# Antibody mutations at the N-terminal surface of HrpF

The antibody Fv studied here covers the N-terminal stretch of HrpF: a short helix, the loop after it, one face of the next helix and the edge of a more distant loop.

Target sequence: MSIAQISLPKGVGPHAEKLFDAITQASNADELNRAGGKAEGFVLGLESTKAIKSQVAESLYVAYDDAASQRAAELA

Starting binder: VH: QVQLVQSGAEVKKPGASVKVSCKAFGYTFTSYAIHWVRQAPGQGLEWVGWIDANNGQTNYAQKFQGRVTMTRDTSISTAYMELSRLRSDDTAVYYCARFTNWIQYLGIWGQGTMVTVSS VL: DIQMTQSPSSVSASVGDRVTIACRASESNDYAVNWYQQRPGKAPQLLIYADDTLQSGVPSRFSGSGSGTDFTLTINSLQPEDFATYYCQQYYDEIVTFGGGTKLEIK

Computed backbone of the complex, before any changes:
């Protein structure tokens, strides 16, 4: 589950990390849903501007969804 | 201090296998990937592959698909690279290196392991 | 796969000279290029990451620049300890690609 292995354009990695940390460290369901929405919007923005290939976008969506599901289980 | 310490030099015959170890010190081993890079005498650096120390996921350079296996033992903070069906052009120094998360460079390198393949 | 082509393959220069090493990616992808220094008999060491950011402890005479497919490493006042081989590198599609290396010899 290491999102850090997904190869990313210059400058994208630190932002991707911040969004990942917001998901894994969310303290309640509202924070988690907001963090998940921001991460999804980030990936959509990268894909829609063609900053990343569709395969990279899919990998990011999967990694963020997995992190959010894991955190939701921890908060339950 | 953060370091990677590799196993000692190996001499092998063609057709054999070799398994090189890379032990991590001074950091949380499962938080990073380990990359393997080799260098034949007088030649440049050649990437072999990486292993994610947390989940064991691997990615191998196409040249090594089917001949290389990377594993790790998290209980002793050690990564392994096994190369099979050795031939003389596999003679090289094999390095392990820690991949720095998110910024994506090889920041910490082991000392290298010389593997010599000769009849 | 990306290929990284370095030039020159070797260079001979005097202490105090300015040396520039080029690295060309086979296609433009907006991914970072990193630079490594390898002294004889030693493991490589990170010198520059993210095109132009110096690793901690690297002297300011080293600099990196570039974009698209063309990247450079510059040493502004060559010192005897800079005798080494230099490699560029990119991480793209989960694959590491190194340039062929540039051997720097001090006259």

All structures and binding effects here are computed; none is measured. Numbering runs sequentially along each chain and follows no antibody scheme. Binder residues are marked heavy or light, and the baseline is the best design so far.

## Heavy Trp102Ile and Gln104Met, light Ala32Val

Heavy Trp102 lies against target Ile3, Ala4, Gly13, Ala16, Glu17 and Phe20. Heavy Gln104 hydrogen-bonds to the target backbone at Ala4, Ile6 and Leu8, and light Ala32 touches target Lys10. How do these mutations rate?

Very harmful, most likely. No reliable pose emerges. Lost aromatic surface and hydrogen bonds are plausible causes, though the three effects cannot be separated.

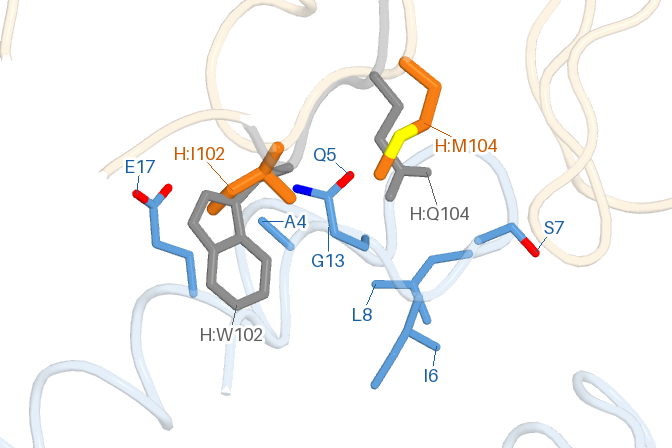
Heavy Trp102Ile and Gln104Met are overlaid on the baseline pose, old side chains gray and new ones orange, with target Ala4 to Leu8, Gly13 and Glu17 in blue. These views use one predicted model apiece and draw its polar contacts as dashes; the text goes by what most predictions agree on, which may be fewer bonds.

## Light Ala50Leu and Asp93Glu

Light Ala50 grazes target Lys10. Light Asp93 bonds through its backbone to target Ser7 and forms a salt bridge with Lys53. Where does this variant stand against the baseline?

Ahead, by prediction, and both mutations carry forward. Light Glu93 keeps both interactions, while light Leu50 rests against target Lys10. That packing may help, but neither mutation is tested alone.

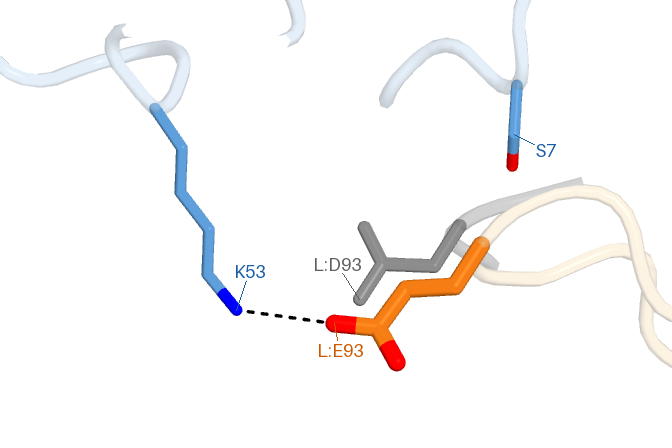
Light Asp93Glu is shown with target Ser7 and Lys53.

## Heavy Gln57Glu, light Glu93Asp

Heavy Gln57 touches target Met1 and bonds to its backbone; light Glu93 engages target Ser7 and Lys53. True or false: variant and baseline bind about equally?

True, as modelled, so the baseline stays. Heavy Glu57, similar in shape to glutamine, keeps those contacts. Light Asp93 loses the salt bridge, suggesting that it matters little here.

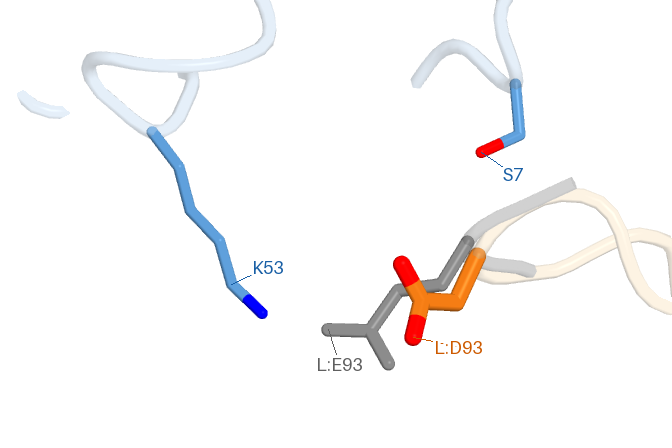
Light Glu93Asp is shown with target Ser7 and Lys53.

## Heavy Gln57Leu, light Tyr91Gln

Heavy Gln57 holds target Met1. Light Tyr91 lies against target Gln5 and Ser7, hydrogen-bonding to the Gln5 backbone. Is binding gained or reduced?

Predicted binding is greatly reduced. Heavy Leu57 only brushes target Gln5, light Gln91 finds no stable contact, and neighbours lose bonds to the target backbone at Ser7 and Leu8. Either mutation could be loosening the hold on this segment.

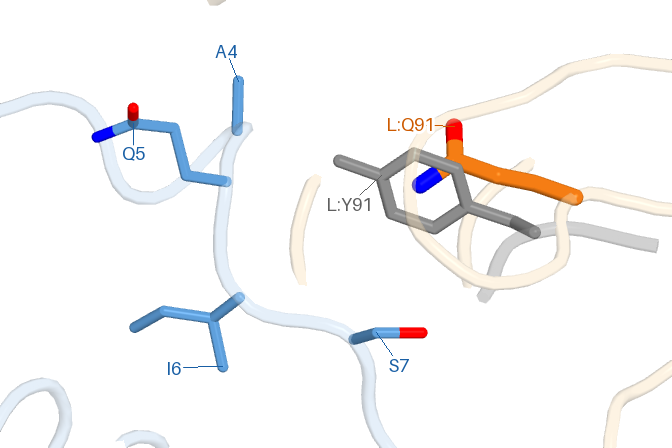
Light Tyr91Gln appears beside target Ala4 to Ser7.

## Heavy His35Lys and Trp102Arg

Heavy His35 hydrogen-bonds to target Gln5, and heavy Trp102 spans two target helices. Do these mutations leave binding better or worse?

Worse, in the model. Heavy Lys35 merely grazes target Ala4. Heavy Arg102 touches target Glu17 and Phe20 and forms salt bridges with Glu17 and Asp21. Heavy Ile103 takes over some packing, but heavy Gln104 loses its bonds to target Ile6 and Leu8. The new charge pairs apparently cannot offset these losses.

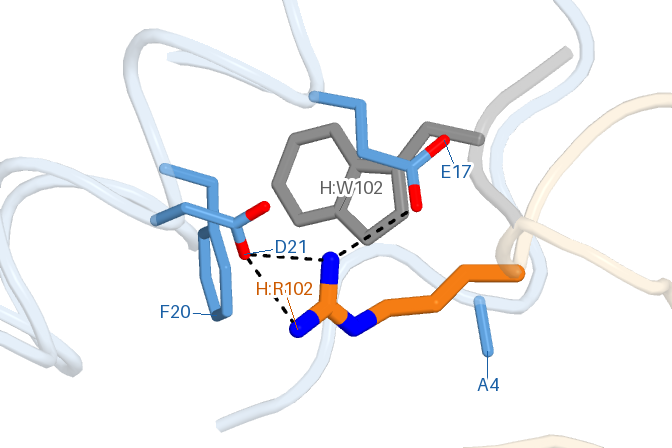
Heavy Trp102Arg appears with target Ala4, Glu17, Phe20 and Asp21, the baseline overlaid on the variant's pose.

## Heavy Ser31Asp, light Tyr91Leu

Heavy Ser31 scarcely reaches target Ala4, while light Tyr91 holds target Gln5 and Ser7. How does this pair rate?

Very harmful, the prediction says. Heavy Asp31 skims target Ser2 and Ile3, and light Leu91 hardly meets target Ser7. Leucine has neither tyrosine's flat ring nor its hydroxyl, which plausibly contributes.

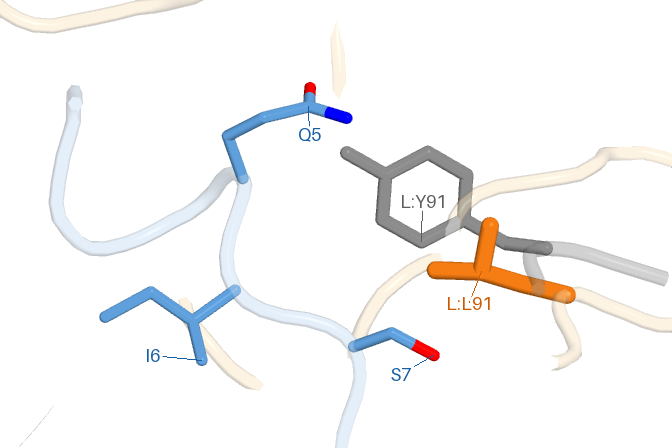
Light Tyr91Leu appears beside target Gln5, Ile6 and Ser7.

## Heavy Ala33Gly, light Tyr91His

Heavy Ala33 and light Tyr91 both press against target Gln5. Where does this variant stand?

Far behind the baseline in predicted binding. Heavy Gly33 bonds through its backbone to target Ser2, and light His91 touches and hydrogen-bonds to target Ser7. Both let go of target Gln5, so a smaller aromatic ring may not suffice, although the missing alanine methyl could also matter.

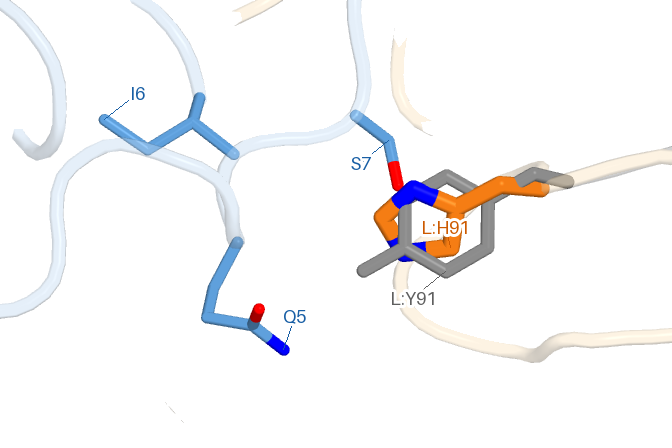
Light Tyr91His appears beside target Gln5, Ile6 and Ser7.

## Heavy Phe99Tyr, light Tyr91Ser

Heavy Phe99, like light Tyr91, sits against target Gln5. True or false: this variant binds about as well as the baseline?

False; it is predicted to bind worse. Heavy Tyr99 keeps its contact, but light Ser91 only grazes target Ser7, to which light Glu93 and Glu94 each lose a hydrogen bond. Serine is probably too short to replace tyrosine. The contacts do not clearly explain the milder penalty.

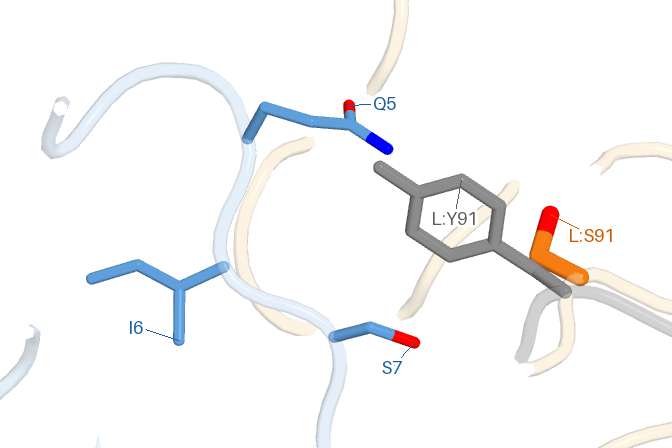
Light Tyr91Ser appears beside target Gln5, Ile6 and Ser7.

## Heavy Ser31Arg, light Glu93Asp and Glu94Asn

Heavy Ser31 skims target Ala4, and light Glu93 engages target Ser7 and Lys53. Light Glu94 touches target Met1 and bonds to the Ser7 backbone. Is binding gained or reduced?

Gained, by prediction, and all three mutations enter the baseline. Light Asn94 rests on target Ile6 and hydrogen-bonds to both the backbone and side chain of Ser7. Light Asp93 gives up the salt bridge, and heavy Arg31 just brushes target Ile3. Asparagine's short amide, both donor and acceptor, may suit this loop, though its contribution is not isolated.

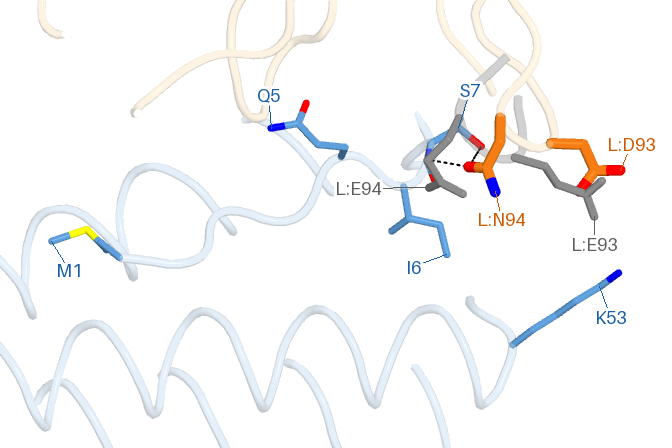
Light Glu94Asn and Glu93Asp are shown with target Met1, Gln5, Ile6, Ser7 and Lys53.

## Light Ala32Val and Asp93Ala

Light Ala32 now barely reaches target Lys10, and light Asp93 bonds through its backbone to target Ser7. Do these mutations leave binding better or worse?

Much worse, as computed. Light Val32 packs against target Lys10 and light Ala93 keeps the backbone bond, but light Leu50 and Asn94 lose their packing on target Lys10 and Ile6, respectively. Branched valine may crowd its neighbours, or the lost carboxylate may matter.

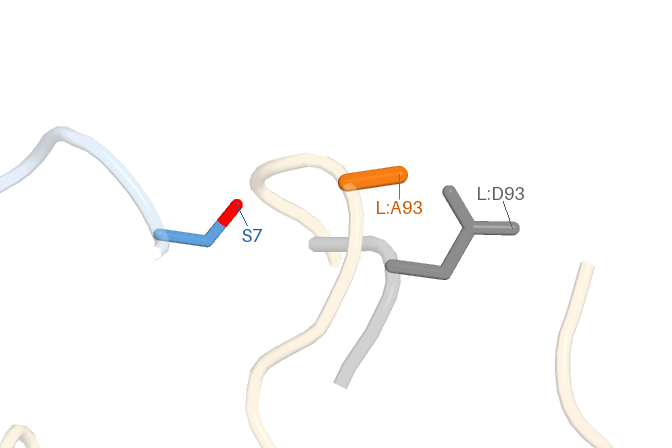
Light Asp93Ala is shown with target Ser7.

## Light Asp30Gly and Leu50Ala

Light Asp30 shares a backbone-to-backbone hydrogen bond with target Lys10, against which light Leu50 rests. How do these mutations rate?

Beneficial, the model suggests, and both are kept. Light Gly30 retains the bond, which needs no side chain, while light Ala50 only grazes the lysine. Heavy Trp50 shifts from target Gln5 to Met1, and heavy Asp52 from target Gln5 to hydrogen bonds with Ser2. Glycine may let its loop settle more easily; the leucine's packing seems dispensable here.

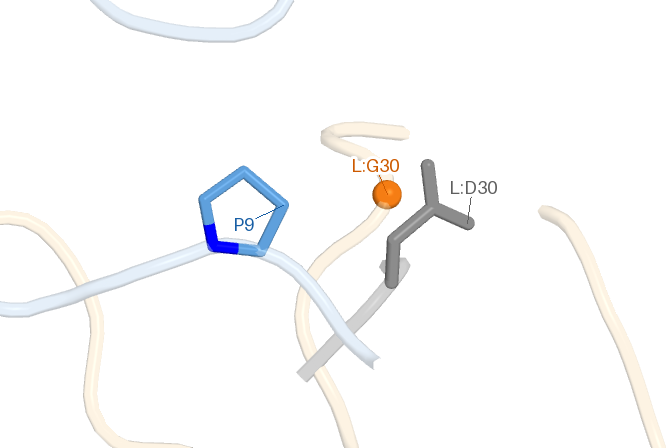
Light Asp30Gly is shown with target Pro9.

## Light Tyr31Ile and Asp51Ser

Light Tyr31 lies along target Ser7, Leu8 and Pro9, bonding to the Ser7 backbone. Light Asp51 forms a salt bridge with target Lys10. Where does this variant stand?

Far behind the baseline, by prediction, with no dependable pose. Isoleucine lacks the ring and hydroxyl, and serine lacks the charge; either loss could release the target loop.

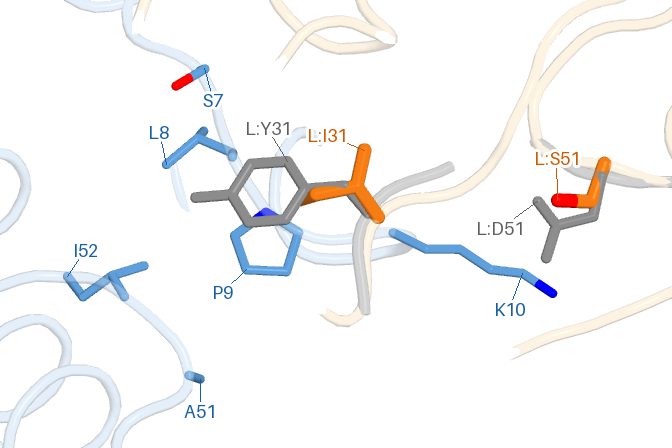
Light Tyr31Ile and Asp51Ser are overlaid on the baseline pose near target Ser7 to Lys10, Ala51 and Ile52.

## Heavy Asn55Val and Trp102His, light Tyr31Leu

Heavy Asn55 brushes target Met1, heavy Trp102 covers the helical patch, and light Tyr31 lines the target loop. True or false: variant and baseline bind about equally?

False; predicted binding is far worse, and the pose is uncertain. Histidine is smaller and more polar than tryptophan, and leucine cannot make tyrosine's side-chain hydrogen bond, so both may contribute.

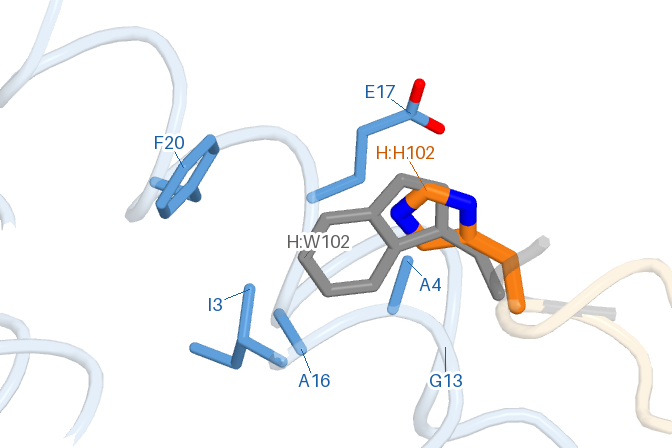
Heavy Trp102His is overlaid on the baseline pose near target Ile3, Ala4, Gly13, Ala16, Glu17 and Phe20.

## Heavy Asp52Ala, light Tyr92Asn and Asn94Asp

Heavy Asp52 hydrogen-bonds to target Ser2, and light Asn94 to target Ser7. Light Tyr92 skims target Ser7 and Lys53. Is binding gained or reduced?

Sharply reduced in the model, which finds no convincing pose. Alanine removes an acceptor and aspartate removes the amide donor, possibly undoing both polar anchors. A structural role for light Tyr92 cannot be excluded.

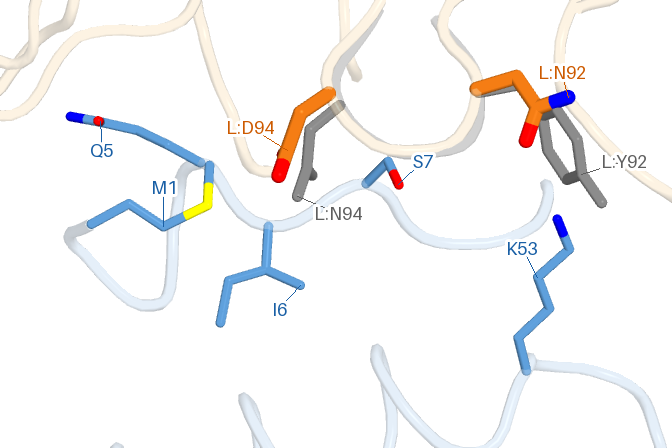
Light Asn94Asp and Tyr92Asn are overlaid on the baseline pose near target Met1, Gln5 to Ser7 and Lys53.

## Heavy Trp102Pro, light Tyr91Arg

Besides packing across the helices, heavy Trp102 makes a backbone hydrogen bond with target Ala4. Light Tyr91 bonds to target Gln5 and touches Ser7. Do these mutations leave binding better or worse?

Far worse, as predicted, with no trustworthy pose. Proline removes the indole and constrains the backbone, while arginine replaces a ring with a flexible, charged chain. Either could disrupt the fit.

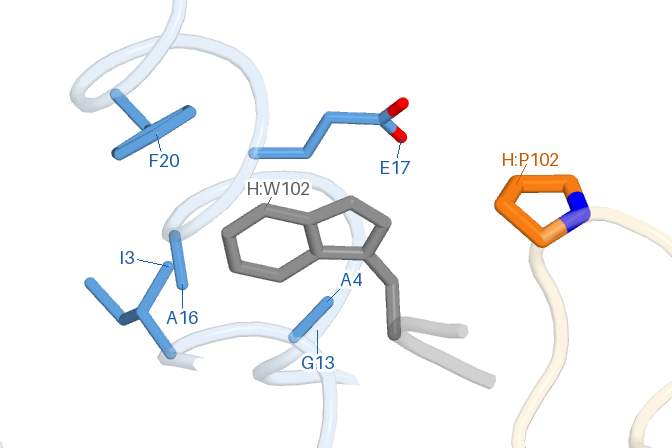
Heavy Trp102Pro is overlaid on the baseline pose near target Ile3, Ala4, Gly13, Ala16, Glu17 and Phe20.

## Heavy Ser31Arg, light Asp30Gly and Glu94Asn together

The best design differs from the start by these three mutations and is predicted to bind far better. Light positions 50 and 93 are back to their starting residues.

Final binder: VH: QVQLVQSGAEVKKPGASVKVSCKAFGYTFTRYAIHWVRQAPGQGLEWVGWIDANNGQTNYAQKFQGRVTMTRDTSISTAYMELSRLRSDDTAVYYCARFTNWIQYLGIWGQGTMVTVSS VL: DIQMTQSPSSVSASVGDRVTIACRASESNGYAVNWYQQRPGKAPQLLIYADDTLQSGVPSRFSGSGSGTDFTLTINSLQPEDFATYYCQQYYDNIVTFGGGTKLEIK

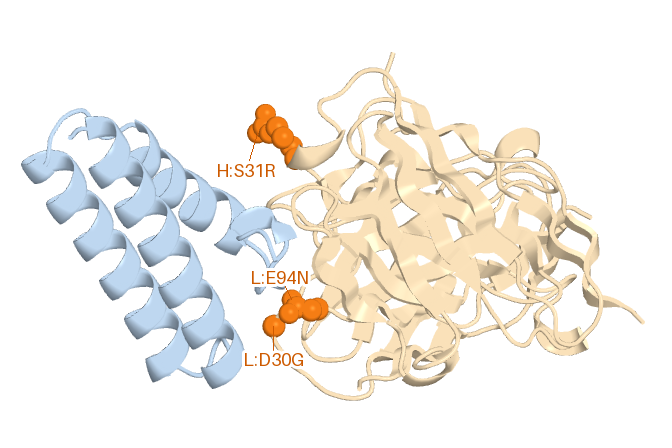
The whole complex shows HrpF in pale blue and the binder in pale orange, with mutated side chains as orange spheres.

## What HrpF wants from a binder

The predictions favor tryptophan at heavy 102 across the target's helices, and tyrosines at light 31 and 91 that combine packing with hydrogen bonds to the target backbone. Every variant replacing one of these falls behind, though always alongside other mutations.

They also favor amides at heavy 104 and light 94 along target Ala4 to Leu8, and aspartates at heavy 52 and light 51 facing target Ser2 and Lys10, respectively. Near that lysine, the preferred combination is small: glycine at light 30 and alanines at light 32 and 50. Either acidic residue appears acceptable at light 93.

The predictions argue against trading the aromatic anchors for smaller or charged residues, removing hydrogen-bond partners of target Ser2 and Ser7, and placing valine at light 32.